# Designing a Binder for a Phage Baseplate Plug Domain

The target is the cyanophage baseplate Pam3 plug gp18 domain-containing protein from Myxococcia.

Target sequence: MIFTVPCTPDGASRWTQTSALDGVNFVLTFDWNQRMGRWMLSLADSRGGAIRSGMILNVDVPLLRGVVDSRRPRGELVVMDASGAGDLDPGFSDLGSRFLLLYLDAAELGR

Starting binder: DDDDDDYITINVSEKAFDTLADIFAYYGDVEVKEVDYKGDRYLLIGSKNSYLAFNLNTGKFSTDKKEYREILKAQ

Backbone model:
Amino acid sequence: MIFTVPCTPDGASRWTQTSALDGVNFVLTFDWNQRMGRWMLSLADSRGGAIRSGMILNVDVPLLRGVVDSRRPRGELVVMDASGAGDLDPGFSDLGSRFLLLYLDAAELGR
Amino acid sequence: DDDDDDYITINVSEKAFDTLADIFAYYGDVEVKEVDYKGDRYLLIGSKNSYLAFNLNTGKFSTDKKEYREILKAQ
Repeated sequence: MIFTVPCTPDGASRWTQTSALDGVNFVLTFDWNQRMGRWMLSLADSRGGAIRSGMILNVDVPLLRGVVDSRRPRGELVVMDASGAGDLDPGFSDLGSRFLLLYLDAAELGR
Repeated sequence: DDDDDDYITINVSEKAFDTLADIFAYYGDVEVKEVDYKGDRYLLIGSKNSYLAFNLNTGKFSTDKKEYREILKAQ
């Protein structure tokens, strides 16, 4: 299945949430880098052990492809522009609205 | 049937379907088909247990298995 990972910053420039990905809980930290004008995502296991930090959220970039850590989610994370324009990456106010963080689960990928 | 599946229907750019196909191909074997259906051209991305329909004319991306099957049947 492909589903939206909820991103509800409520005006915060940094927040942490727990998301279930393929039935396993992961800790996701979202951090707005004002200098770059980009959201950053950090991924940790359920105990807070870092798996991959500081991933820049650009549209149409698979985030987990190069992560060789065996604890990583077995699916894939990617940000897509739900407006169809495809001309921008997520801004401060539109991550989770125009720009959706999608998870393609293990079954979806044939794994 | 399909109303028990969570599915997404959104508009995305043409680049997005290339990215989805590349993701599927990276993780396993994938079959990609282009078909015409009701005047629009579709890209169907199928894996062992998953099927996606992408309308190349509208940019509409859907994970609805019923829609995928209907488009494939009308080939």

All the structures and binding outcomes in these notes were inferred by computation, not observed in an experiment.

## Y27E and S47D

It was through Y27E and S47D that the binder was modified, and its predicted affinity for the target fell sharply. The starting binder therefore remained the working design. Y27, on helix 1, had hydrogen-bonded to the target's R72 and E76 and packed against E76, L109 and R111. S47, in a loop, made only faint contact near E108. With both replacements the model could not place the binder reliably. Losing the aromatic ring at 27 is one plausible reason.

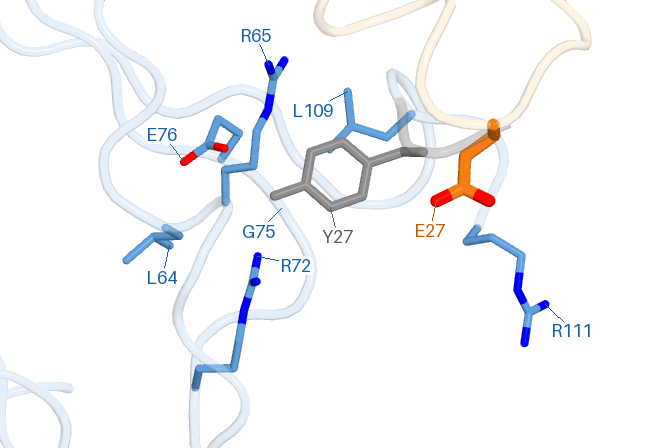
Close-up of Y27E, with the old side chain in gray, the new one in orange, and the target's R72, E76, L109 and R111 among the residues in blue. Each close-up shows one of several predicted models, with close polar atoms joined by dashes; the text goes by what most predictions agree on, which may be fewer bonds.

## S13N and Y27V

On this prediction, S13N and Y27V together made binding far weaker, and the working design was kept. S13, in a loop, had brushed the target's D60, G84 and G86. Y27 held the same contacts as before. Again no trustworthy pose emerged. V27 is apolar but much smaller than Y27, so it probably could not fill the same space, though S13N may have contributed.

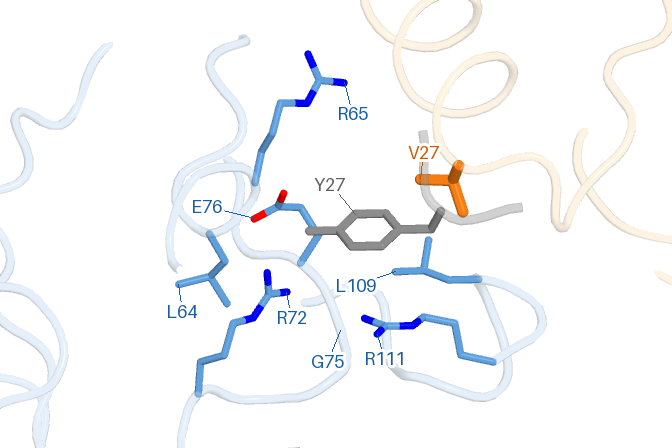
Close-up of Y27V, laid onto the earlier design's pose, near the target's R72, E76, L109 and R111.

## A16R and D22E

All told, the A16R and D22E variant was predicted to bind the target far more weakly, so nothing was carried forward. Both positions lie on helix 1. A16 had packed on the target's M80, and D22 had formed a salt bridge with R65. The replacements left no dependable pose. R16 is far larger than A16, and crowding is a reasonable suspicion; D22E kept the charge but lengthened the side chain.

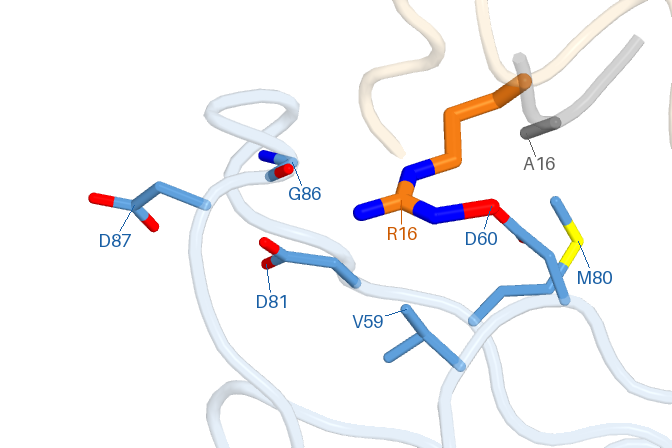
Close-up of A16R, with the target's D60, M80 and D81 among the residues drawn.

## I8L and F24L

It would seem that I8L and F24L left predicted affinity for the target higher, and both entered the working design. In its loop, I8 had only grazed the target's I2, T4 and L102, whereas L8 packed on L102. On helix 1, F24 had packed on E108 and L109, and L24 kept only E108. Hydrogen bonds from Y26 to the backbone of R65, and from Y27 to R72 and E76, disappeared. The firmer apolar contact at L8 may have helped, but the two replacements were not separated.

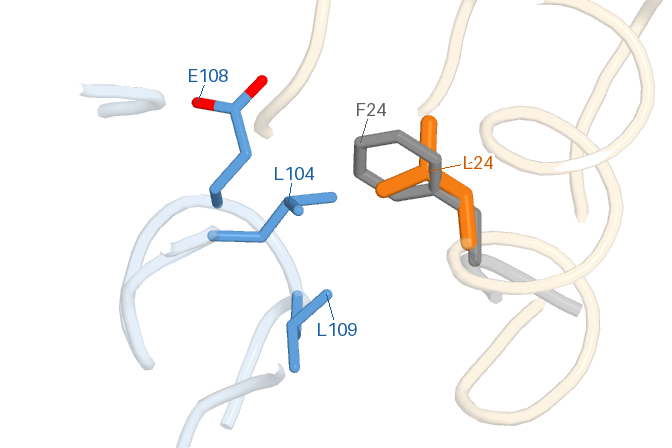
Close-up of F24L beside the target's L104, E108 and L109.

## S13A, T19R, D22E and L52I

It was through S13A, T19R, D22E and L52I that the binder was modified, and its predicted affinity fell steeply. The working design stood. On helix 1, T19 had packed on the target's D60 and M80; R19 formed a salt bridge with D60 and a hydrogen bond to the backbone of G84. A13 gained a backbone-to-backbone hydrogen bond with A82. Against these gains, E22 lost the link to R65, and I52, on strand 4, touched I2 only lightly where L52 had packed. The whole pose shifted. The new charge pair apparently did not repay what was lost.

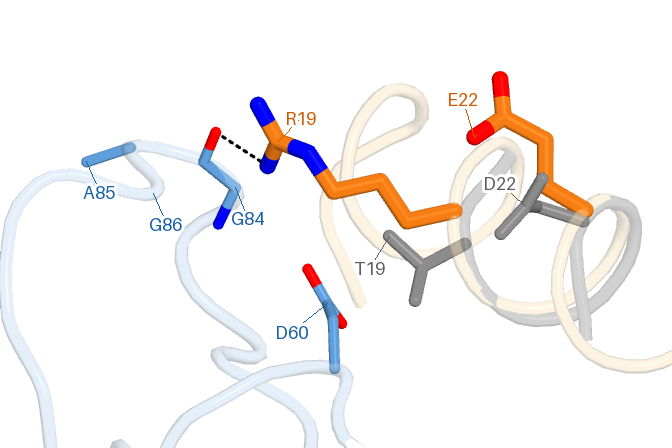
Close-up of T19R and D22E near the target's D60, G84, A85 and G86, with the old binder laid onto the new pose.

## L24V and L52D

On this prediction, L24V and L52D made binding far weaker, and the working design was unchanged. L24 had packed on the target's E108, and L52 on I2. Neither contact could be traced afterward, because the pose was unreliable. D52 would set a charge against the apolar I2, which is a likely but unproven source of trouble.

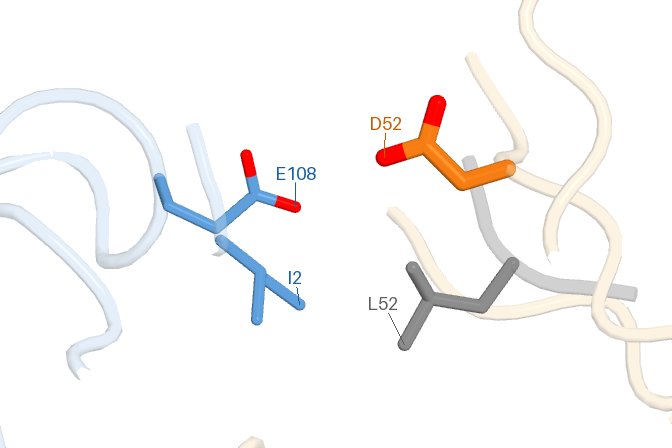
Close-up of L52D, laid onto the earlier design's pose, with the target's I2 and E108.

## D6N and T19V

All told, the D6N and T19V variant was predicted to bind the target about as well as before. The working design kept D6 and T19. Position 6, in a loop, made only slight contact with the target's M1 either way. On helix 1, T19 had packed on D60 and M80, while V19 packed on D60 and P62. T and V are similar in size, which may be why this swap was tolerated.

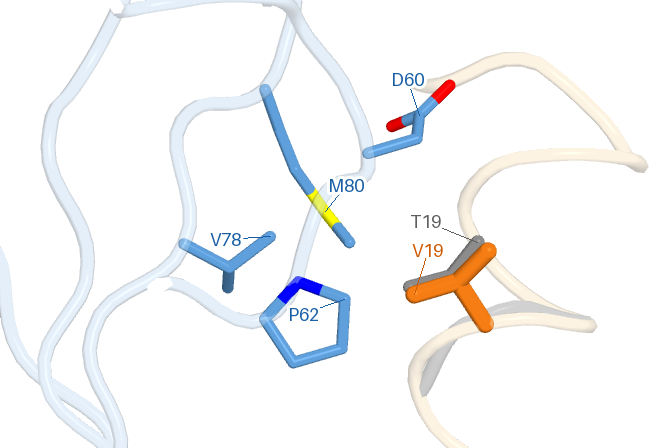
Close-up of T19V with the target's D60, P62, V78 and M80.

## L24N and S50A

It would seem that L24N and S50A left predicted affinity far lower, so neither was kept. S50, in a loop, had hydrogen-bonded to the target's E108 and packed against it, and L24 had packed on the same residue from helix 1. The model found no stable placement for the variant. A50 has no hydroxyl with which to replace that hydrogen bond, a fair candidate for part of the loss.

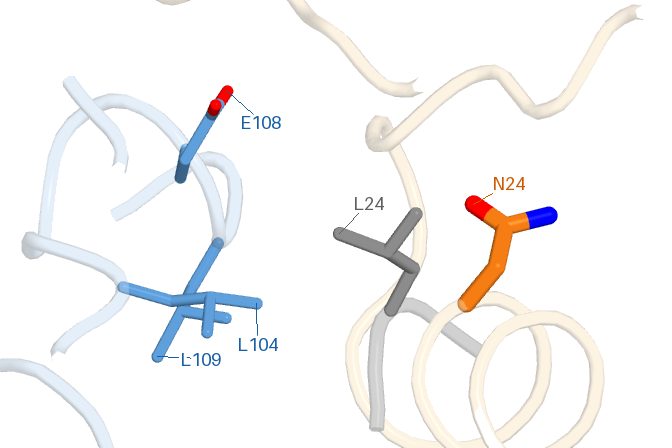
Close-up of L24N near the target's L104, E108 and L109.

## D6Y and F61I

It was through D6Y and F61I that the binder was modified, and its predicted affinity dropped by a wide margin. The working design was retained. D6 had lightly touched the target's M1, and F61, on strand 5, had lightly touched I2. No convincing pose remained. Y6 is much bulkier than D6 and may not have fitted, but F61I could equally have been responsible.

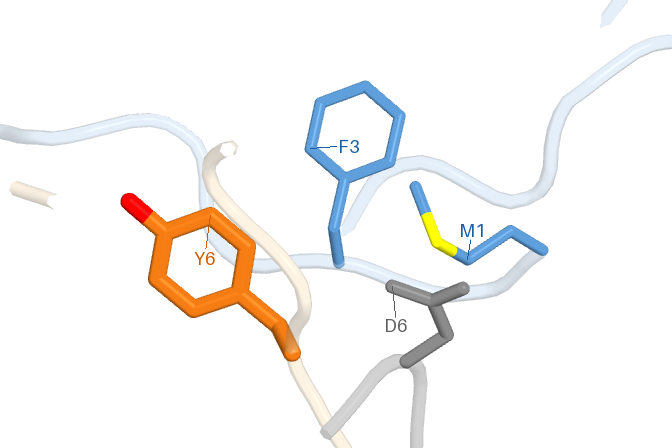
Close-up of D6Y, laid onto the earlier design's pose, with the target's M1 and F3.

## A16L and Y26D

On this prediction, A16L and Y26D made binding far weaker, and the working design stayed put. Both residues sit on helix 1, where A16 had packed on the target's M80 and Y26 on R65. The pose could not be trusted after the change. L16 is apolar, like A16, but larger, so size again looks like a possible problem at this position.

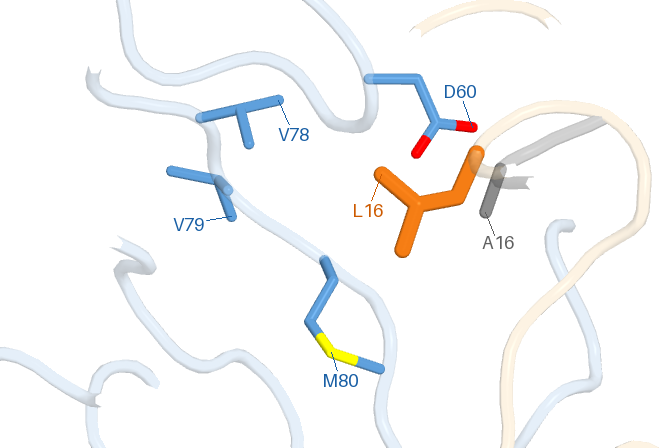
Close-up of A16L beside the target's D60, V78, V79 and M80.

## L20Y, D22E, Y27F and Y51L

All told, the L20Y, D22E, Y27F and Y51L variant was predicted to bind the target far more weakly, and it was set aside. On helix 1, L20 had packed on the target's M80 and L104, D22 had paired with R65, and Y27 had packed on L109 and R111. Y51, on strand 4, had barely met E108. With four replacements and no reliable pose, the contacts cannot say which one mattered.

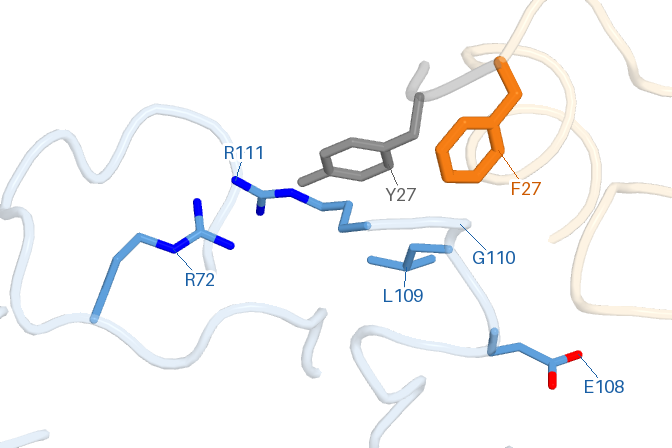
Close-up of Y27F, laid onto the earlier design's pose, with the target's R72, E108, L109 and R111 among the residues drawn.

## A16S and T19V

It would seem that A16S and T19V left predicted affinity for the target higher, and both joined the working design. S16 still packed on the target's M80 and added a hydrogen bond to D60. V19 packed on D60 and M80, as T19 had. A small polar side chain plausibly suits the space beside acidic D60. T19V had come out level alongside D6N, which points toward A16S without proving its role.

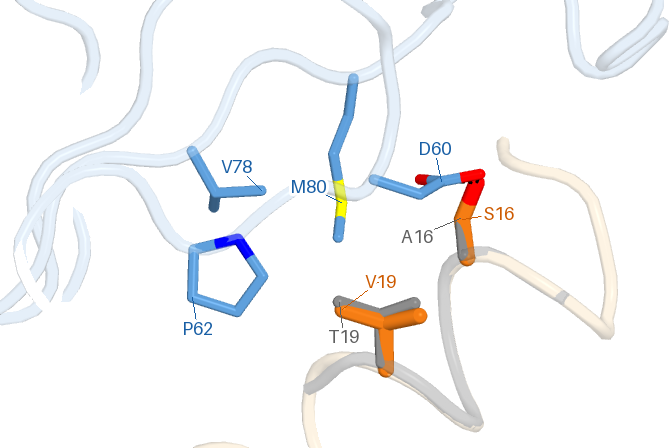
Close-up of T19V and A16S with the target's D60, P62, V78 and M80.

## V19M and Y27F

It was through V19M and Y27F that the binder was modified, and its predicted affinity fell. The working design kept V19 and Y27. M19 held the target's D60 and M80 and reached V78 as well, while F27 still packed on L109 and R111. Elsewhere, S16 lost its packing on M80, D22 its salt bridge with R65, and I23 its packing on V78. The direct contacts at the replaced positions do not explain the decline.

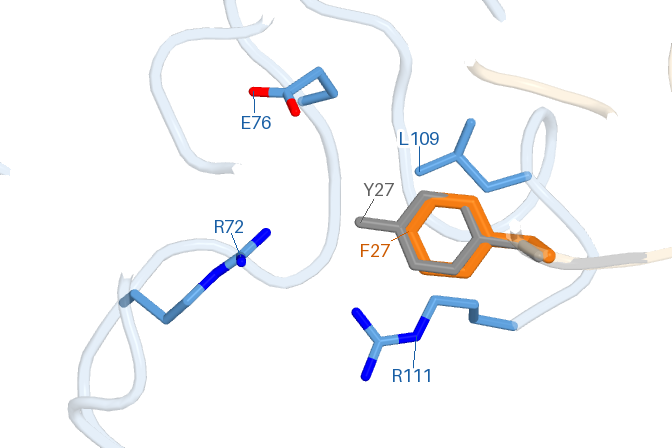
Close-up of Y27F near the target's R72, E76, L109 and R111.

## N11E and L24S

On this prediction, N11E and L24S made binding far weaker, so the working design was left alone. N11, on strand 1, had lightly touched the target's D81, A82, S83 and G84, and L24 had packed on E108. No dependable pose survived. E11 would bring negative charge close to D81, and that repulsion may have contributed.

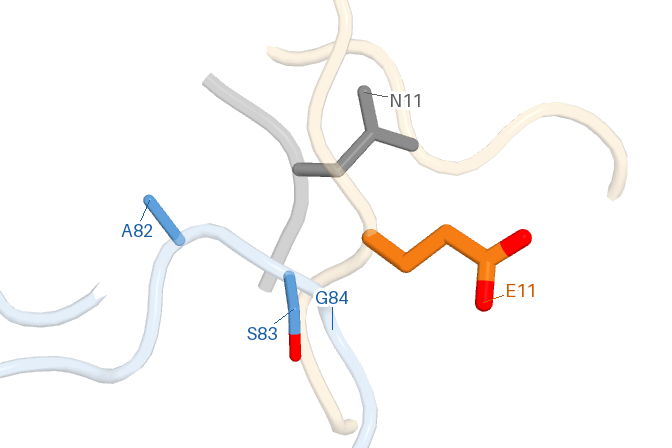
Close-up of N11E, laid onto the earlier design's pose, with the target's A82, S83 and G84.

## D6A and Y26R

All told, the D6A and Y26R variant was predicted to bind the target no differently, and the working design kept D6 and Y26. A6 touched the target's M1 as faintly as D6 had. R26 sat near R65, a pairing of like charges, and D22 lost its salt bridge with that same R65. I23 also let go of V78. New packing of I10 on L100 and L24 on L109 may have offset these losses.

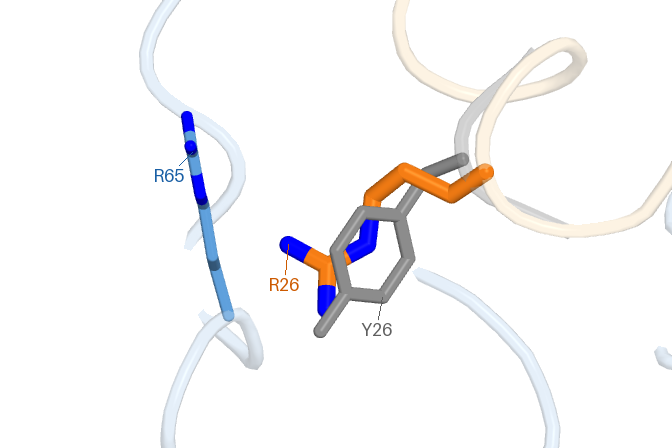
Close-up of Y26R with the target's R65.

## S16K and F61L

It would seem that S16K and F61L left predicted affinity far lower, and neither was adopted. K16 formed a salt bridge with the target's D60, replacing S16's hydrogen bond, but it no longer packed on M80. L61 lost F61's light touch on I2. L20 also came away from L104, and D22 from R65. K16 is much larger than S16, so its size may have cost more than its charge gained.

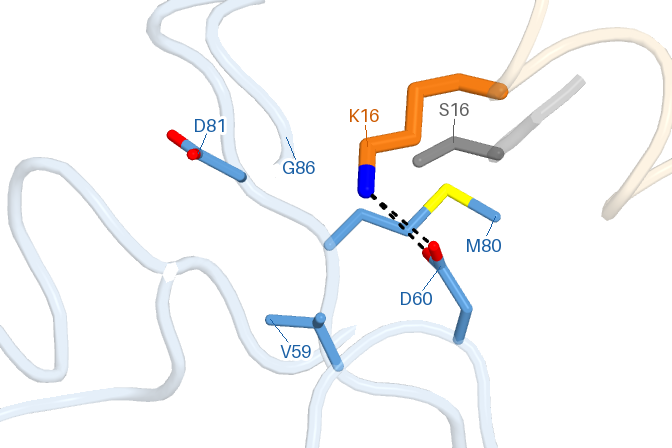
Close-up of S16K, with the target's D60, M80 and D81 among the residues drawn.

## K15A, Y27R, S50P and L52I

It was through K15A, Y27R, S50P and L52I that the binder was modified, and its predicted affinity fell heavily. The working design held. K15, on helix 1, had only brushed the target's D60, and A15 did the same. R27 kept L109 but lay near the like-charged R111. P50 lost S50's contacts with E108, and I52 met I2 only weakly. Repulsion at R111 is one likely factor among several.

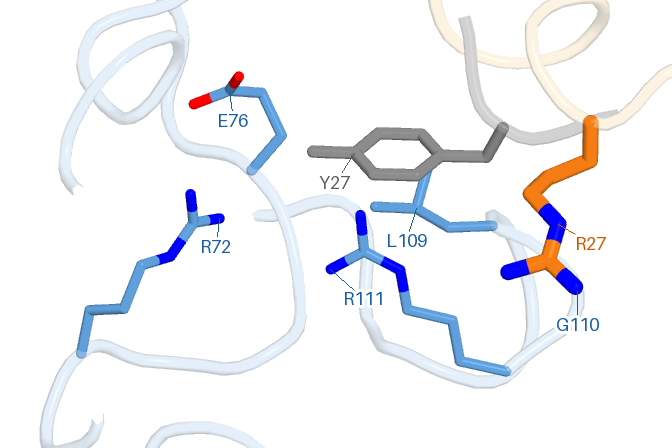
Close-up of Y27R beside the target's R72, E76, L109 and R111.

## S47A, Y51K, T63S and D64S

On this prediction, S47A, Y51K, T63S and D64S together made binding stronger, and all four were taken into the working design. Positions 47 and 64, both in loops, had no lasting contact with the target before or after. S63 packed on I2, as T63 had. K51 touched E108 only slightly, as Y51 had, though its opposite charge may have helped. Elsewhere, I10 gained packing on L100 and L24 lost its packing on E108. These contacts leave most of the gain unexplained.

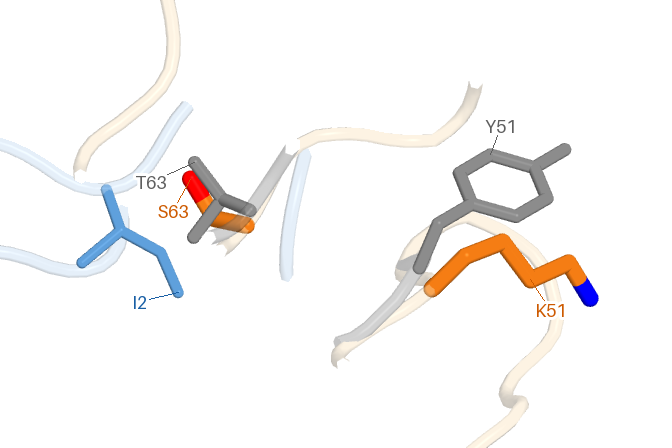
Close-up of T63S and Y51K with the target's I2.

## L8F and L24I

All told, the L8F and L24I variant was predicted to bind the target more weakly, and the working design kept both leucines. F8 still packed on the target's I2 and L102, and I24 brushed L104 and L109. I10 gained A82 and F61 gained I2, but L52 and S63 both lost their packing on I2. The larger F8 may have disturbed its neighbors around I2.

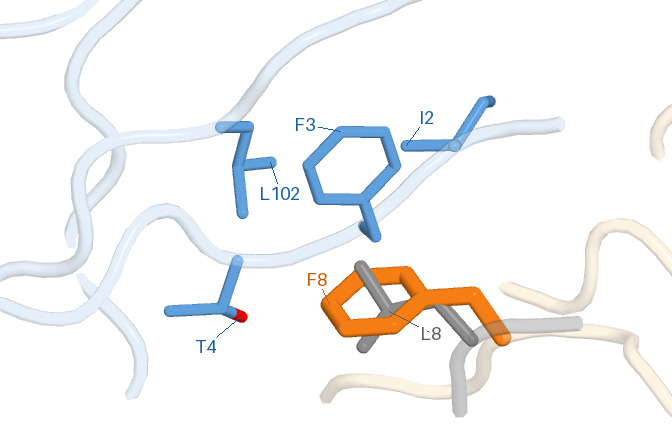
Close-up of L8F near the target's I2, F3, T4 and L102.

## The Final Design

The working design after S47A, Y51K, T63S and D64S was the overall best. It also carried I8L, F24L, A16S and T19V, and it was predicted to bind far more strongly than the starting binder.

Final binder: DDDDDDYLTINVSEKSFDVLADILAYYGDVEVKEVDYKGDRYLLIGAKNSKLAFNLNTGKFSSSKKEYREILKAQ

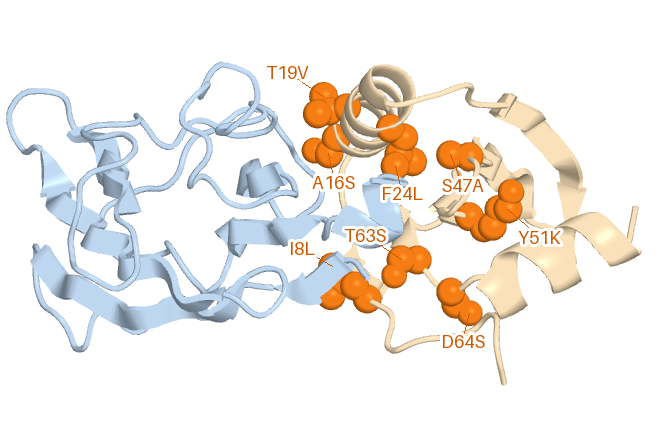
The whole final complex, with the target in pale blue, the binder in pale orange, and the side chains that differ from the start as orange spheres.

## What This Target Wants from a Binder

The predictions favor a helix that lays a mostly apolar face against the target. V19, L20 and I23 cover D60, P62, V78, M80 and L104, and they call for apolar side chains of moderate size. Position 16 seems to need something small: S16 reached both D60 and M80, while the rounds with R, L or K there all fell far, even though K16 paired with D60.

Farther along the helix, Y27 is best left as it is. E, V and R each came with a large predicted loss, and F, which kept the ring, also appeared only in weaker variants. D22 can pair with R65, and every round with D22E did much worse, yet the pairing also vanished in a variant that held level. Its value is therefore uncertain. L24 was favored over V, N, S and I, always with other replacements present.

At the other edge, L8 and L52 offer apolar packing to I2, with L8 also reaching L102, and S50 supplies a hydrogen bond to E108. Position 6 tolerated N and A, so it appears to carry little of the interface.

The predictions advise against bulk at position 16, acid near D81 or I2, and positive charge beside R111. Most replacements were tried in company, so these are leads to test one at a time.